# Mutating an antibody Fv against a Veillonella DUF4406 domain-containing protein

Target (residues unprefixed): MTGQLIYVAHPYGGDGKNKASIDDIMKDFVLKDKYNTYLSPIHNFSMVYFEKRYAKGLEICLDMLDKCSILILCGDWQKSRGCIGEWAFAKAMGHKIYTLDEWKAYIETQGDISR

Starting Fv (heavy chain H: and light chain L:, each numbered sequentially): VH: QVQLVQSGAEVKKPGSSVKVSCKASGGSIRYSIVGWVRQAPGQGLEWVGSVLPFRGRTNYARKFQGRVTITADKSSNIAYMELTSLRFEDTAVYYCARVSLYDDDDDDDDFGSGLAVWGQGTTVTVSS VL: QSALTQPPSASGSPGQSVTISCTGTYNDELFGFFVSWYQQHAGKVPKLMIFEASKRSSGVPDRFSGSKSGNTASLTVSGLQAEDEADYYCSSATDGFLVQVFGGGTKLTVL

All structures and binding effects here are predicted by a model, not measured in experiments.

## Step 1: H:Arg30→Pro + L:Phe34→Tyr + L:Glu52→Pro + L:Phe97→Tyr

In the parent, the best design so far, H:Arg30 forms a salt bridge with Asp63. Both phenylalanines rest on Ile84 and Trp87, L:Phe97 also meets Ala88, and L:Glu52 grazes Ile84.

The calculation strongly disfavors the combination and finds no reliable binding position. The lost charge, rigid prolines or added hydroxyls could each be responsible.

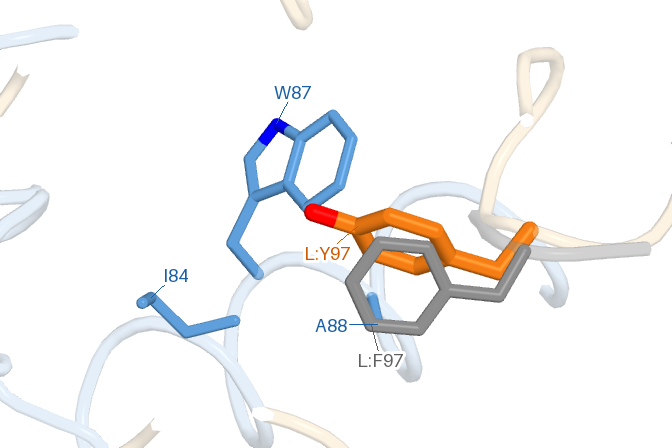
L:Phe97→Tyr overlaid on the parent's pose beside Ile84, Trp87 and Ala88, with the old side chain gray, the new one orange and target residues blue. Only one of the repeated predictions is pictured each time, with dashes for its possible hydrogen bonds; only those that persist from model to model count as bonds in the text.

## Step 2: L:Glu29→Asp + L:Phe33→Gly + L:Phe34→Leu + L:Leu98→Ser

L:Glu29 brushes Lys91, L:Phe33 lies against Gln78, L:Phe34 covers Ile84 and Trp87, and L:Leu98 meets Ala92.

The variant scores level with the parent, which is kept. L:Gly33 and L:Leu34 make no lasting contact, and L:Ser98 only skims Ala92. New packing may compensate: L:Asp29 reaches Trp87, L:Leu30 reaches Gln78 and Ile84, and H:Phe111 reaches Gly85.

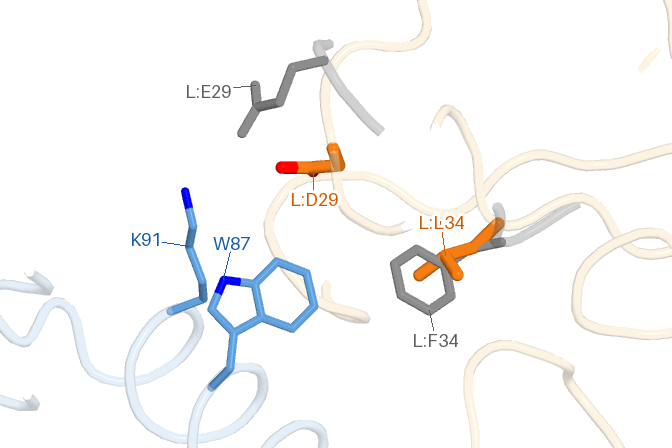
L:Glu29→Asp and L:Phe34→Leu near Trp87 and Lys91, with the parent overlaid on the new pose.

## Step 3: H:Asp106→Ser

H:Asp106, in the acidic stretch of CDR-H3, has no stable target contact.

The calculation is indifferent, and the parent stays. Serine also makes no lasting contact, so this charge appears dispensable.

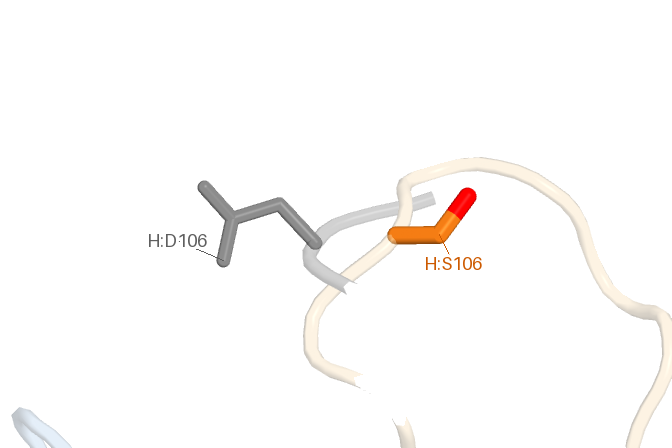
H:Asp106→Ser, with the parent overlaid on the new pose and no target residue close enough to draw.

## Step 4: L:Gly96→Thr

L:Gly96 in CDR-L3 lightly touches Trp87, Ala88, Lys91 and Ala92, along one target helix.

Threonine scores far below the parent and cannot be docked confidently. Its branched side chain may crowd the helix, or the loop may need a backbone shape that glycine adopts most easily.

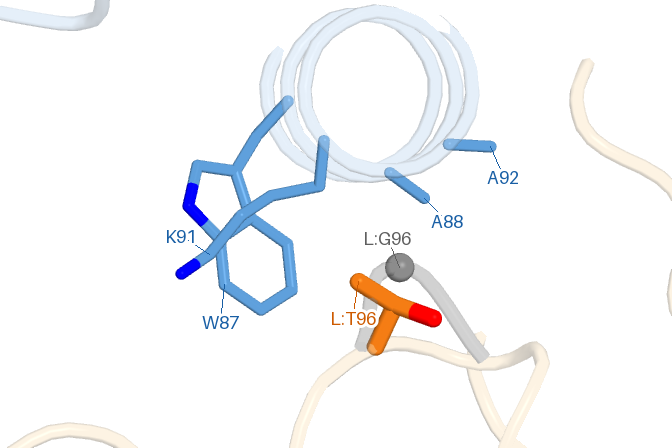
L:Gly96→Thr beside Trp87, Ala88, Lys91 and Ala92.

## Step 5: H:Tyr31→His

H:Tyr31 in CDR-H1 packs against Glu59, Leu62 and Phe89 and hydrogen-bonds to Asp63.

The two score about equally, so tyrosine remains. Histidine preserves these contacts and adds a hydrogen bond to Glu59. Either polar ring seems to suit this mix of acidic and hydrophobic neighbors.

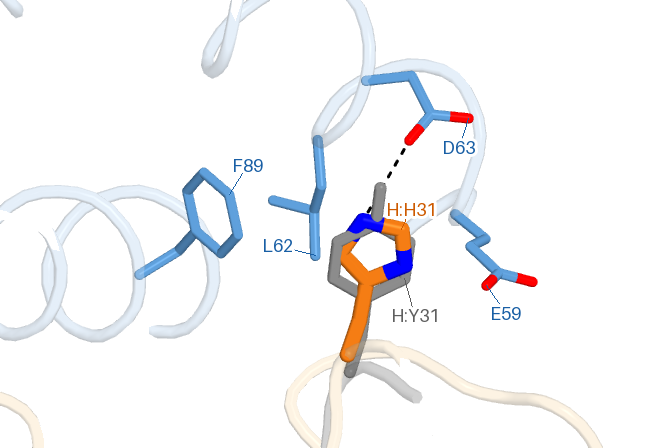
H:Tyr31→His among Glu59, Leu62, Asp63 and Phe89.

## Step 6: H:Leu52→Tyr

H:Leu52 in CDR-H2 sits against the hydrophobic pair Phe89 and Met93.

Tyrosine is disfavored by the calculation, and its placement on the target is uncertain. A long, rigid ring may fit poorly in the space leucine occupies.

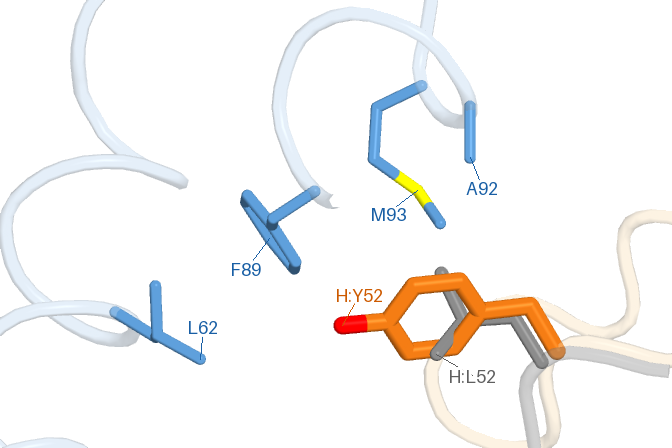
H:Leu52→Tyr near Leu62, Phe89, Ala92 and Met93.

## Step 7: L:Phe97→Ala

The ring of L:Phe97 in CDR-L3 spans Ile84, Trp87 and Ala88.

Alanine falls far below the parent, with no dependable pose. A methyl group probably cannot cover this hydrophobic patch, suggesting that the ring is an anchor.

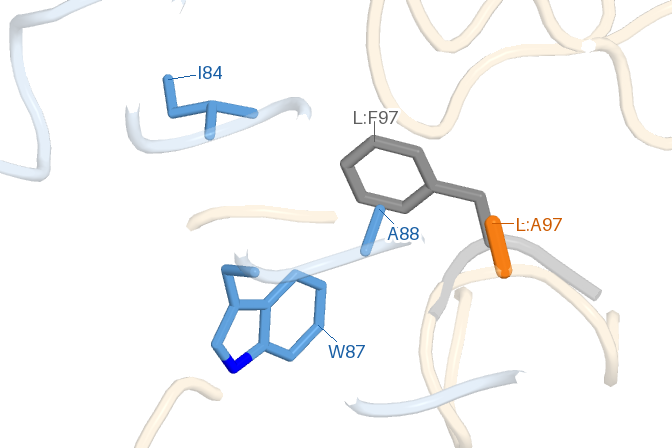
L:Phe97→Ala facing Ile84, Trp87 and Ala88.

## Step 8: H:Phe111→Tyr

H:Phe111 in CDR-H3 leans on Arg81.

The calculation shows no real preference, and phenylalanine is retained. Tyrosine packs against Arg81 too, so the shared ring likely matters more than the hydroxyl.

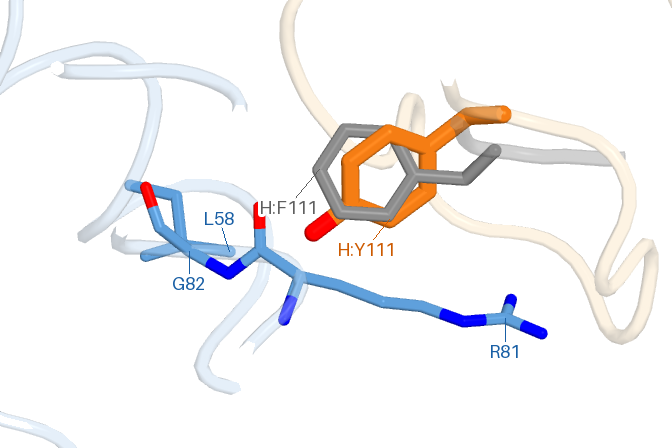
H:Phe111→Tyr near Leu58, Arg81 and Gly82.

## Step 9: H:Phe54→His

H:Phe54 in CDR-H2 contacts both the acidic Asp66 and the aromatic Phe89.

Histidine is favored by the calculation, and this variant becomes the parent. It keeps both contacts, hydrogen-bonds to Asp66 and reaches Met93, while H:Tyr102 gains packing against Leu62. The likely advantage is a ring that still packs but also offers the carboxylate a polar partner, which phenylalanine cannot.

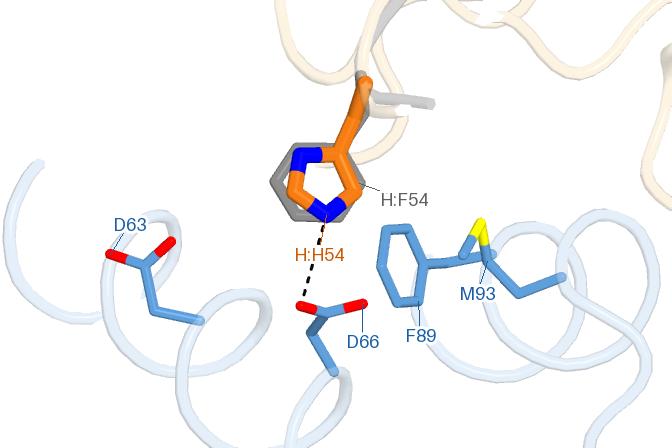
H:Phe54→His beside Asp63, Asp66, Phe89 and Met93.

## Step 10: H:Arg57→Lys + H:Gly112→Thr + L:Phe33→Gln + L:Val99→Ile

H:Arg57 packs against Met93 and hydrogen-bonds to its backbone. The other three residues have no persistent target contact in the current parent.

This set scores above the parent, and all four mutations are carried forward. H:Lys57 keeps the packing but loses the hydrogen bond, while L:Gln33 gains one to the Gln78 backbone. H:Thr112 and L:Ile99 make no stable contact. The glutamine's bond may help, but so might changes in loop shape, and no mutation can be credited alone.

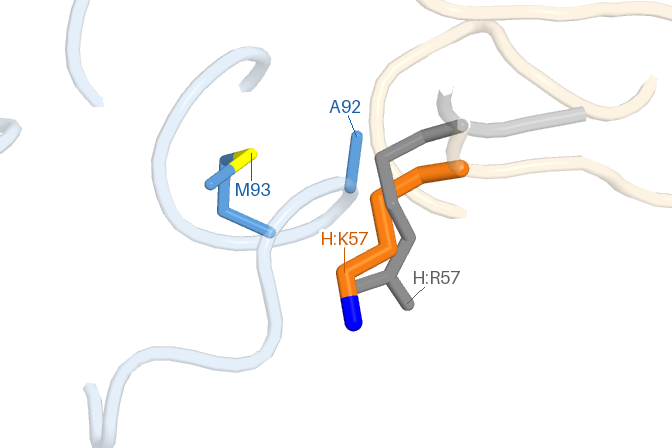
H:Arg57→Lys next to Ala92 and Met93.

## Step 11: H:Asp110→Gly

H:Asp110 in CDR-H3 has no regular partner on the target.

The score is essentially unchanged, and the parent stands. Glycine has no partner either, but H:Asp103 loses its packing and salt bridge with Lys56. That pairing may therefore contribute little.

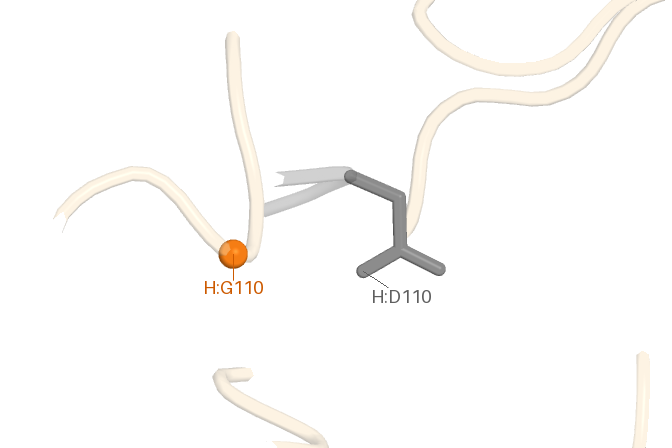
H:Asp110→Gly, with the parent overlaid on the new pose and no target residue within drawing range.

## Step 12: H:Leu101→Pro + H:Tyr102→Asp + L:Gln33→Phe + L:Asp95→Asn

H:Leu101 packs against Ala88 and Phe89, and H:Tyr102 against Glu59 and Leu62. L:Gln33 bonds to the Gln78 backbone, while L:Asp95 skims Lys91 and Ala92.

The variant is heavily disfavored. Its pose shifts, H:Pro101 and H:Asp102 lose hold of the target, and the salt bridges from H:Arg30 to Glu59 and H:Asp103 to Lys56 disappear. L:Phe33 trades the hydrogen bond for packing on Ile84, H:Phe111 gains Ile84 and Gly85, and L:Asn95 stays marginal. Lost CDR-H3 packing and a new negative charge near Glu59 are plausible causes, though neither is tested alone.

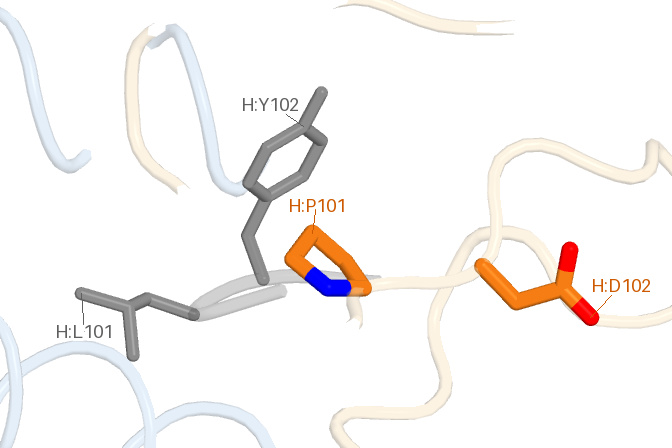
H:Tyr102→Asp and H:Leu101→Pro, with the parent overlaid on the new pose and no target residue near enough to show.

## Step 13: H:Tyr31→Arg + H:Leu52→Phe + H:Arg55→His + H:Asp103→Glu

H:Tyr31 contacts Glu59, Leu62, Asp63 and Phe89. H:Leu52 and H:Arg55 touch Met93, and the arginine forms a salt bridge with Asp66. H:Asp103 pairs with Lys56 and shares a backbone hydrogen bond with Gly57.

Together the mutations score far below the parent, and no convincing pose emerges. A ring at H:52 echoes step 6, but losing the H:Tyr31 ring or the H:Arg55 charge could matter as much.

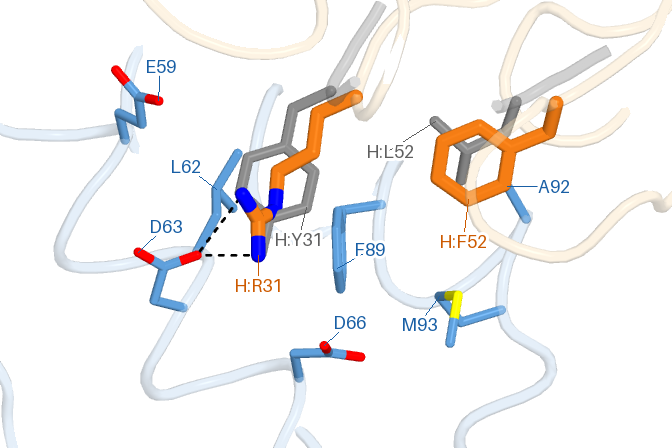
H:Tyr31→Arg and H:Leu52→Phe near Glu59, Leu62, Asp63, Asp66, Phe89 and Met93.

## Step 14: H:Asp103→Glu + H:Asp109→Gly + H:Phe111→Asn + L:Gly96→Tyr

H:Asp103 engages Lys56 and Gly57, while H:Asp109 has no stable contact. H:Phe111 packs against Gly57 and Arg81, with a backbone hydrogen bond to the latter. L:Gly96 grazes Trp87, Ala88, Lys91 and Ala92.

The calculation disfavors this set. H:Glu103 touches Lys56, Gly57 and Arg81 and keeps the backbone bond, but lacks the salt bridge. Neither H:Gly109 nor H:Asn111 holds the target. L:Tyr96 packs against Ala88 and Lys91, so a side chain can fit here, but L:Gln33 lets go of Gln78 and L:Leu98 of Ala92. A disturbed light chain or the missing H:111 ring may explain the decline.

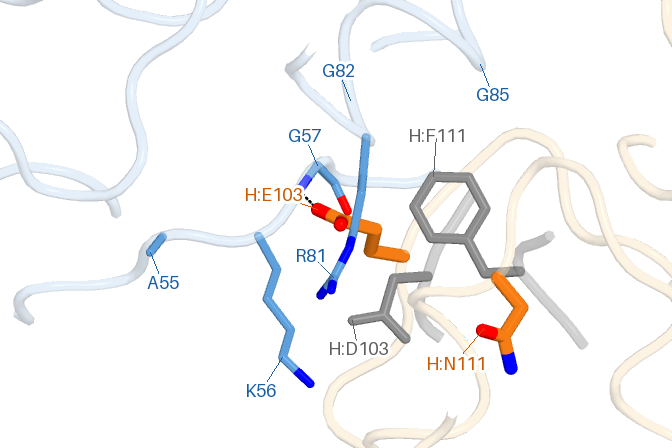
H:Asp103→Glu and H:Phe111→Asn around Lys56, Gly57, Arg81, Gly82 and Gly85.

## The final design and what the target wants

The best design comes from step 10 and carries H:Phe54→His + H:Arg57→Lys + H:Gly112→Thr + L:Phe33→Gln + L:Val99→Ile. It scores far above the start, with moderate confidence in its predicted interface.

Final Fv: VH: QVQLVQSGAEVKKPGSSVKVSCKASGGSIRYSIVGWVRQAPGQGLEWVGSVLPHRGKTNYARKFQGRVTITADKSSNIAYMELTSLRFEDTAVYYCARVSLYDDDDDDDDFTSGLAVWGQGTTVTVSS VL: QSALTQPPSASGSPGQSVTISCTGTYNDELFGQFVSWYQQHAGKVPKLMIFEASKRSSGVPDRFSGSKSGNTASLTVSGLQAEDEADYYCSSATDGFLIQVFGGGTKLTVL

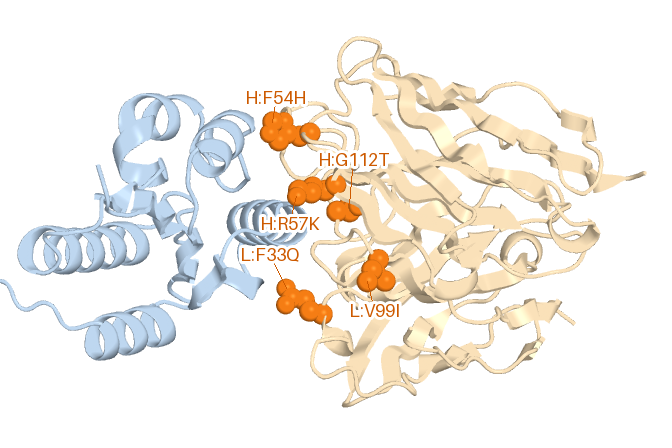
The final complex, with the target pale blue, the binder pale orange and the mutated side chains as orange spheres.

The predictions favor hydrophobic cover for the helix running from Ile84 to Met93: phenylalanine at L:97, and leucine at H:52 and probably H:101. Along the acidic edge of Glu59, Asp63 and Asp66, they favor polar rings, namely histidine at H:54 and tyrosine or histidine at H:31. H:Arg30, H:Arg55 and H:Tyr102 also engage this edge, although they are only changed in groups.

Arg81 accepts either phenylalanine or tyrosine at H:111. L:Gln33 offers a hydrogen bond to Gln78, but its separate value is unknown. H:106 and H:110 each tolerate losing their charge.

The calculations argue against shrinking L:Phe97, putting an aromatic ring at H:52 or replacing L:Gly96, particularly with threonine. Both variants that introduce prolines also score poorly, though other mutations may share the blame.